User: The target is flagellin N-methylase from Bacteroidota.

Target sequence: MNDELKKILATAQSKRKENKLFLKKAGQQKNASLDKKFEHETNVFFEKHSCLDCANCCKTTSPIFRDVDIGRIAQHLHIKPGELVEKYLHLDEDGHYVLKKSPCPFLLDDNHCSIYSIRPQACREYPHTIRKNIYQIMDLTYRNSLICPAVATVIEKLKKEI

Starting minibinder: QSLLVYAKKRPKLYNKFKRVIRRVLRQAKYNDKLTDEQAKDILLKRLNEAIIAYEEEDDEDEFVNVEYEDEEYEDEFYEILEEITEEDLQ

Modelled complex:
Amino acid sequence: MNDELKKILATAQSKRKENKLFLKKAGQQKNASLDKKFEHETNVFFEKHSCLDCANCCKTTSPIFRDVDIGRIAQHLHIKPGELVEKYLHLDEDGHYVLKKSPCPFLLDDNHCSIYSIRPQACREYPHTIRKNIYQIMDLTYRNSLICPAVATVIEKLKKEI
Amino acid sequence: QSLLVYAKKRPKLYNKFKRVIRRVLRQAKYNDKLTDEQAKDILLKRLNEAIIAYEEEDDEDEFVNVEYEDEEYEDEFYEILEEITEEDLQ
């Protein structure tokens, strides 16, 4: 992760209380205009940056693997779904399959994902800042702001506009 | 009465039932050593435990966070909750 991205995360981590309160207040309005503001600033960030510059989420967290994701990935790897689960996944308390360990076993040394084209849907949607009804996930958005420079940047920009 | 009817007015319990059912169904799907009878026994036990825990706590605001909700089992949730009655959990 380059120095710019490290500084962005350090700023978000130093503003935990401020950012958490901002997201709580913004989410209380429950309106679609918030969705569009998050989408715009997310797109602006990714015009200049790539997850290849960071990969912090792949190093530190796990997506949810849906049954469809497990089936698709197992087929691509030429193994049975049960073999994929036994080797890489465990069932959490909420009934979701997640990676047994971090960093992700499919993350390569150059930050590319070895299964990028068939990755779990949660990885396609990460960091979850482009979606309908984003107010439903303000707690998740706050937690992601501490690990994802994109989320941290979006929050900083929206605080200046609202 | 069925668990579906029982949980209909109790969103926190309904969400707990969904988590229990989802966990058992996924466990059974990927674990060849788990028999249907064993999975049913686990399911009934965990559903009963969820009811007991719910009845021992005060009702609280049902804050529902549905992010990452897995819709793959929605039909199964409905069918299982409709079939199982409170009497089945004795």

Reply: All structures and binding changes here are computational predictions, not measurements.

User: Weaker or stronger: the binder with Phe63Ile + Asn65Asp?

Reply: Stronger, by prediction, so this mutant becomes the parent. In the binder's loop, Phe63 has no steady contact, whereas Ile63 rests against target Lys20, Lys24, Met138 and Asp139. Asn65 only grazes the target, but Asp65 hydrogen-bonds to the backbone of Met138, Asp139 and Leu140. A carboxylate suits backbone NH groups, which may outweigh repulsion from Asp139. Either replacement could supply the gain.

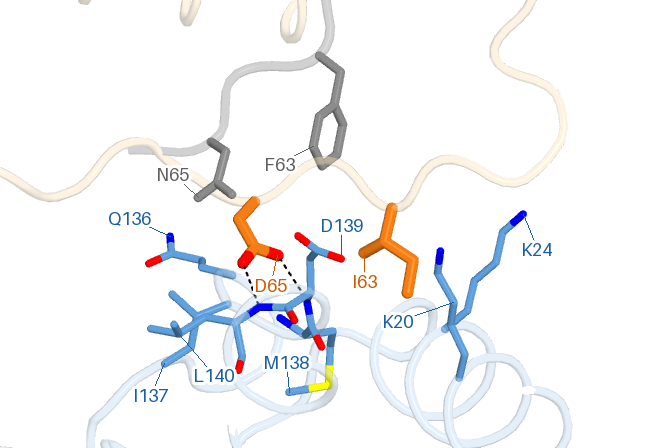
Phe63Ile + Asn65Asp, old side chains gray and new ones orange, with target Lys20, Lys24 and Gln136 to Leu140 in blue. Only one of the repeated predictions is pictured each time, with dashes for its possible hydrogen bonds; the description keeps to bonds found in a majority of the models.

User: If you tried Arg23Met + Tyr73Arg, what outcome would you anticipate?

Reply: A predicted decline. On the binder's second helix, Arg23 lies against target Leu91, Glu93 and Gly95 and hydrogen-bonds to the Asp92 backbone. Methionine keeps only the Gly95 contact. Loop residue 73 trades a hydrogen bond for a salt bridge with target Asp67, apparently too little compensation.

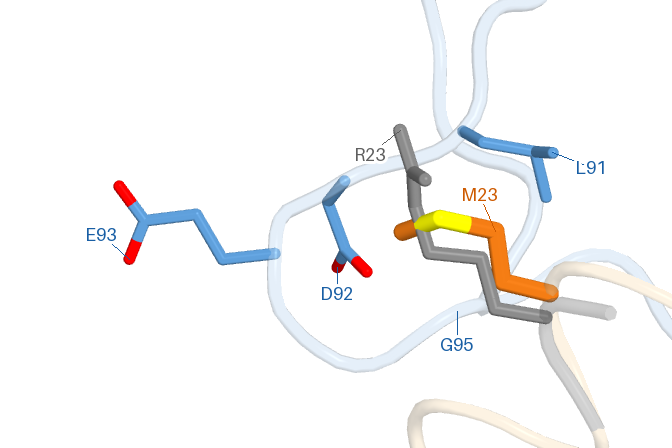
Arg23Met beside target Leu91, Asp92, Glu93 and Gly95.

User: Any binding benefit from Ile63Phe + Asp65Ser?

Reply: None; the pair is a predicted liability. Phe63 touches the same target residues as isoleucine, but Ser65 loses all of aspartate's contacts, making it the likelier cause. Binder Val66 also loses its backbone hydrogen bond to target Gln136.

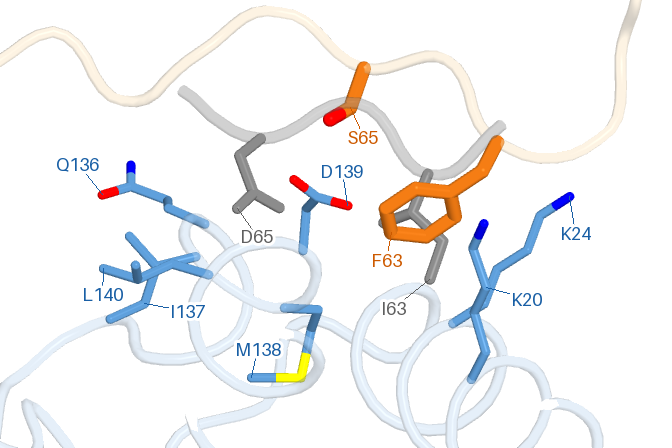
Ile63Phe + Asp65Ser with target Lys20, Lys24 and Gln136 to Leu140.

User: What's the likely effect of Leu25Tyr + Ile63Glu + Asp65Ser?

Reply: A loss in predicted binding. Helix position 25 makes no steady target contact either way. Glu63 and Ser65 both let go of the target patch around Met138, which probably explains the decline.

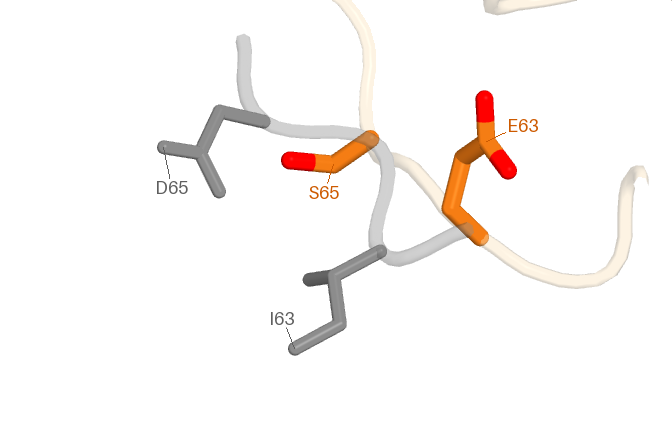
Ile63Glu + Asp65Ser, with the parent overlaid on the new pose and no target residue near enough to draw.

User: Is the binder weaker or stronger with Arg22Lys + Glu60Asp + Tyr73Phe?

Reply: Far weaker, as modelled. Lys22 on the helix keeps arginine's hydrogen bond to target His96 but loses those to the Asp94 and Gly95 backbone. Phe73 lacks the hydroxyl that bonds to target Asp67, and loop residue 60 gives up a faint touch on target Lys24. The pose also shifts and binder Ile63 loses most of its packing, so blame is hard to assign.

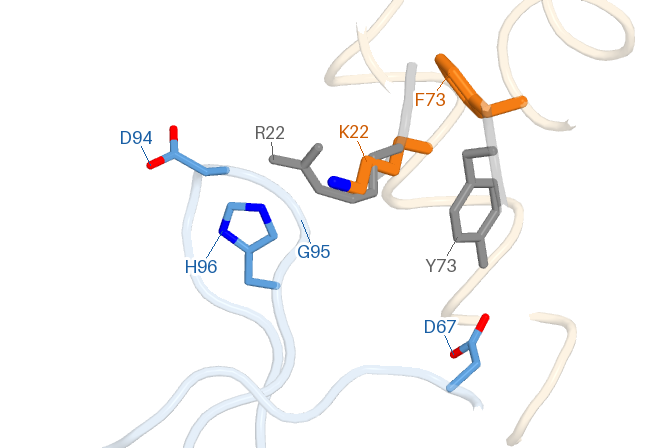
Arg22Lys + Tyr73Phe with target Asp67, Asp94, Gly95 and His96.

User: What would you anticipate from Gln27Met?

Reply: Essentially no predicted change, so the parent stays. On the binder's helix, Gln27 brushes target Leu91, and methionine settles against it. That added hydrophobic contact seems to count for little.

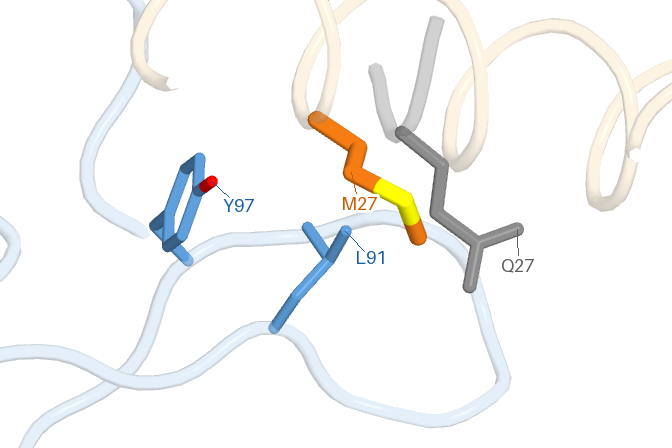
Gln27Met near target Leu91 and Tyr97.

User: Does binding benefit from Arg26Glu + Tyr30Thr?

Reply: No, it is predicted to suffer greatly. In the parent's helix, Arg26 forms a salt bridge with target Asp67, bonds to the Gly95 backbone and leans on Leu91 and Tyr97. Binder Tyr30 also meets Tyr97. The mutant cannot be placed reliably, so its contacts are unknown, but reversing the charge and removing the ring plausibly disrupt this patch.

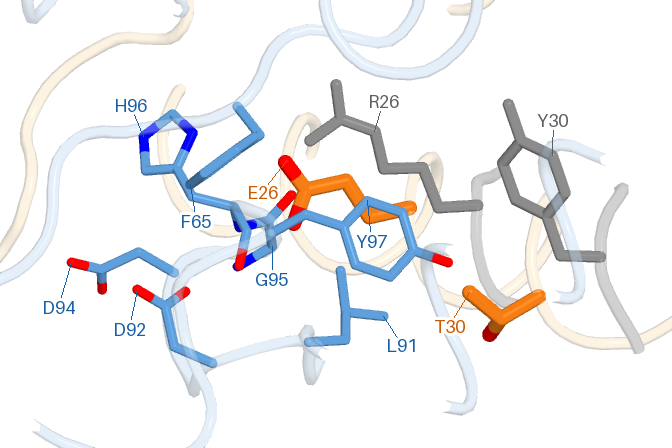
Arg26Glu + Tyr30Thr laid onto the parent's pose, with target residues including Leu91, Gly95 and Tyr97.

User: What is Arg19Lys + Gln38Lys + Glu56Asp likely to do?

Reply: It gives a predicted gain, and all three replacements pass into the new parent. On the helix, Arg19 only rests against target Asp94, while Lys19 adds a salt bridge. Binder Lys29 and Tyr30 also regain contact with target Asp67 and Ile70, respectively. Positions 38 and 56 make no steady target contact, so Lys19 is the most plausible contributor, though it isn't isolated.

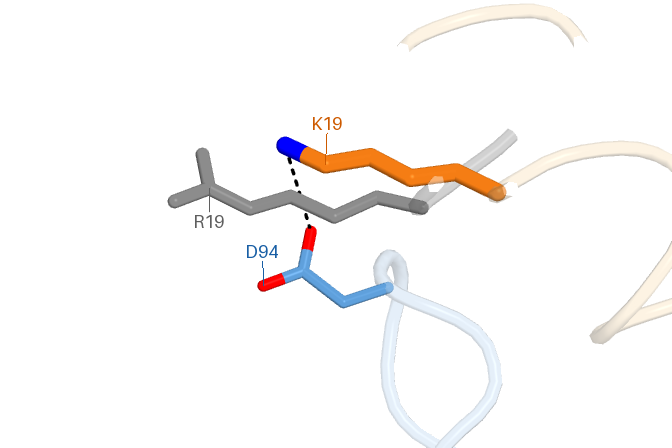
Arg19Lys beside target Asp94.

User: Weaker or stronger with Arg23Asn + Asp65His + Val66Lys?

Reply: Much weaker, by prediction. Asn23 retains only target Leu91, His65 loses aspartate's hydrogen bonds, and Lys66 touches target Gln136 without valine's backbone bond. Binder Ile63 sheds most of its contacts too, suggesting that both helix and loop lose grip.

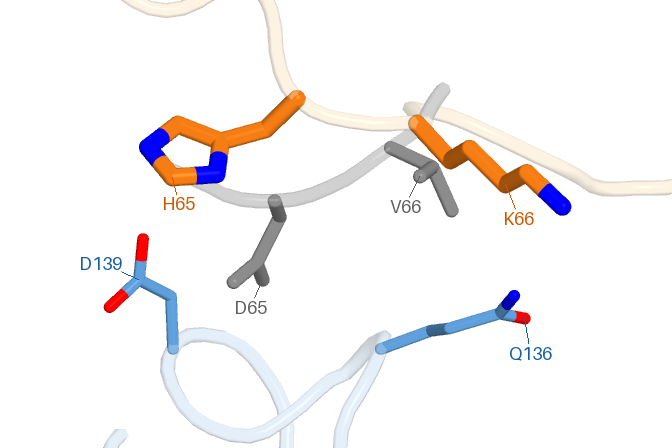
Asp65His + Val66Lys near target Gln136 and Asp139, with the parent overlaid on the new pose.

User: What outcome would you expect with Arg23Asn + Glu72Asp?

Reply: A decline in computed binding. Asn23 scarcely reaches the target. In the binder's loop, Glu72 lies against target Arg66 and Asp67 and bonds to the backbone of Asp67 and Val68, whereas Asp72 is left only with a like charge nearby. Both new side chains may simply be too short.

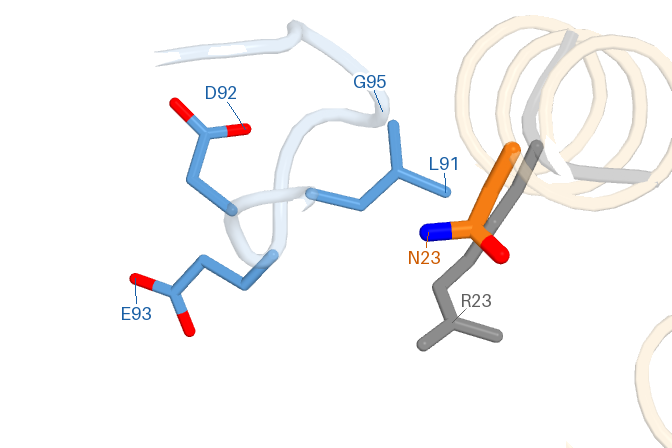
Arg23Asn with target Leu91, Asp92, Glu93 and Gly95.

User: Any benefit from Arg23His + Lys29His?

Reply: None; modelled binding weakens. His23 preserves arginine's packing but not its hydrogen bond to the target's Asp92 backbone. Further along the helix, His29 loses lysine's contact with target Asp67. Packing alone may be insufficient at 23, though either replacement could be responsible.

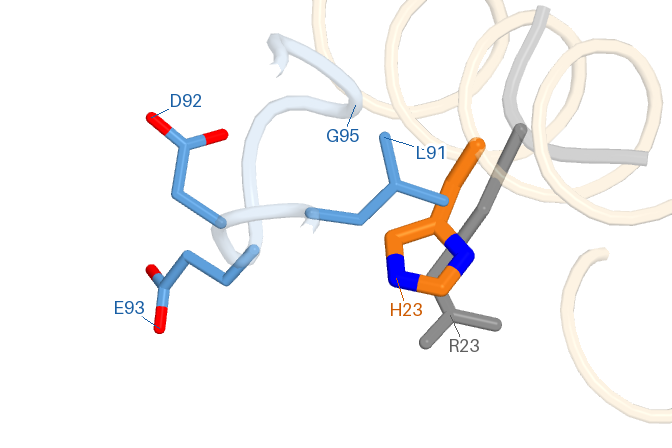
Arg23His beside target Leu91, Asp92, Glu93 and Gly95.

User: What's the likely effect of Tyr30Leu + Glu62Lys?

Reply: A predicted loss. Binder Tyr30 hydrogen-bonds to target Asp67 and nestles among Ile70, Pro81, Val85 and Tyr97. Leucine, smaller and without a hydroxyl, reaches only Val85 and Leu91, probably filling the site less well. Loop position 62 has no steady target contact either way.

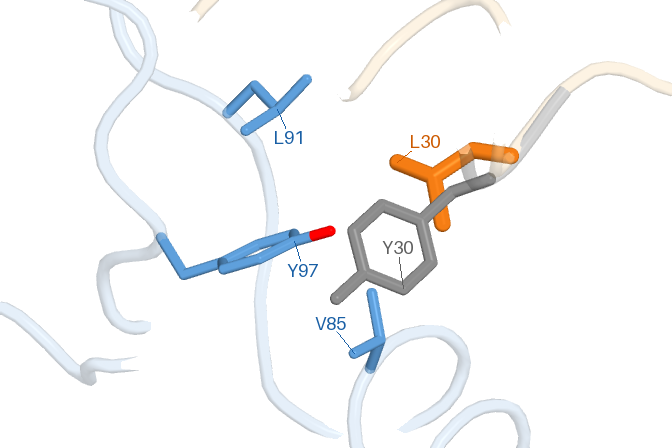
Tyr30Leu with target Val85, Leu91 and Tyr97, the parent overlaid on the new pose.

User: Weaker or stronger: the binder with Lys19Tyr?

Reply: Far weaker in the prediction. Tyrosine loses the salt bridge to target Asp94 and hardly contacts it. Other contacts go too, including binder Arg26's salt bridge with target Asp67. As a lone replacement, this suggests that position 19 needs a positive charge.

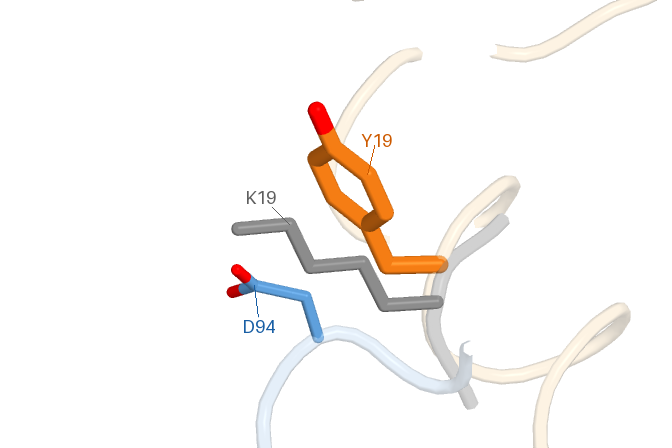
Lys19Tyr beside target Asp94.

User: If you tried Arg23Gln + Asp65Ser, what would you anticipate?

Reply: A steep predicted decline. Gln23 bonds to the backbone of target Asp92 and Glu93 but no longer rests on Leu91. Ser65 again has no steady contact, and binder Ile63 loses most of its packing. With the Asp92 bond preserved, the loosened loop may explain much of the drop.

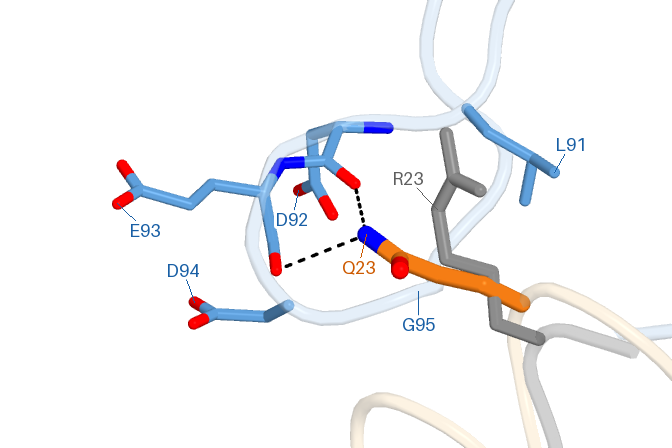
Arg23Gln with target Leu91 to Gly95.

User: Any binding benefit from Glu67Asp?

Reply: Yes, a predicted benefit, and this mutant becomes the parent. The binder's Glu67 only skims target His96, while the shorter aspartate hydrogen-bonds to it. Along the same loop, Tyr68 gains hydrogen bonds to target Glu125 and the Ala122 backbone, and binder Glu69 meets target Arg66, although binder Glu72 loses its bonds to the target backbone. The gain may reflect this wider rearrangement.

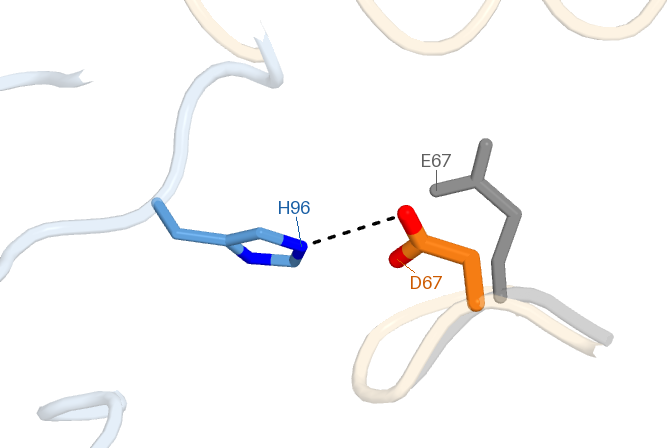
Glu67Asp beside target His96.

User: What is Lys16Leu + Arg22Pro + Arg23Leu likely to do?

Reply: It brings a large predicted loss. The parent's Lys16 merely grazes target Glu93, but both arginines hydrogen-bond to the target backbone. No reliable pose emerges for the mutant. Its new side chains cannot donate those bonds, and proline probably distorts the helix.

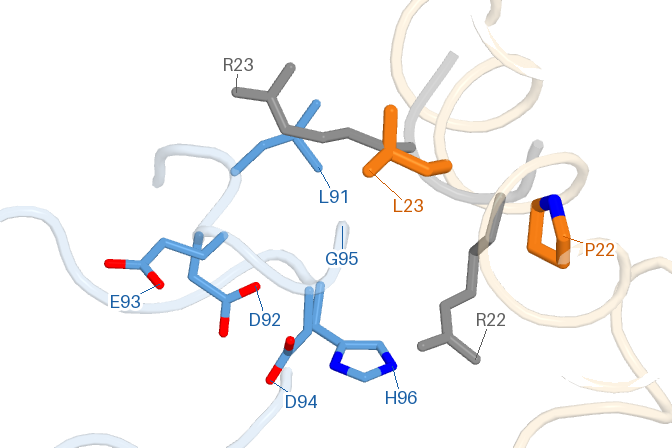
Arg22Pro + Arg23Leu with target Leu91 to His96.

User: Which design is best overall, and what does this target want?

Reply: The best carries Arg19Lys + Gln38Lys + Glu56Asp + Phe63Ile + Asn65Asp + Glu67Asp. It is predicted to bind far better than the starting design, with a confidently modelled interface.

Final sequence: QSLLVYAKKRPKLYNKFKKVIRRVLRQAKYNDKLTDEKAKDILLKRLNEAIIAYEDEDDEDEIVDVDYEDEEYEDEFYEILEEITEEDLQ

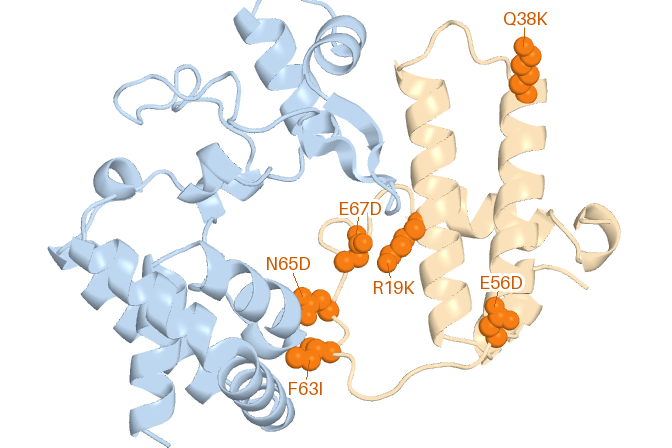
The final complex, target pale blue and binder pale orange, with side chains that differ from the start as orange spheres.

The predictions favor a binder that grips with both a helix and a loop. The helix offers long, positive side chains: Lys19 for target Asp94, Arg26 and Lys29 for target Asp67, and Arg22 and Arg23 for the target backbone around Asp92 to Asp94. Binder Tyr30 adds a ring for a hydrophobic patch and a hydroxyl for target Asp67.

In the loop, they favor hydrophobic Ile63 near target Met138, Asp65 against the target backbone from Met138 to Leu140, and aspartate at binder position 67 for target His96, with neighboring Val66 and Tyr68 adding hydrogen bonds.

They disfavor tyrosine at 19 and mutants that replace those helix arginines, shrink Tyr30 or give up Asp65. Apart from position 19, these warnings come from combined replacements, so each residue's share remains an inference.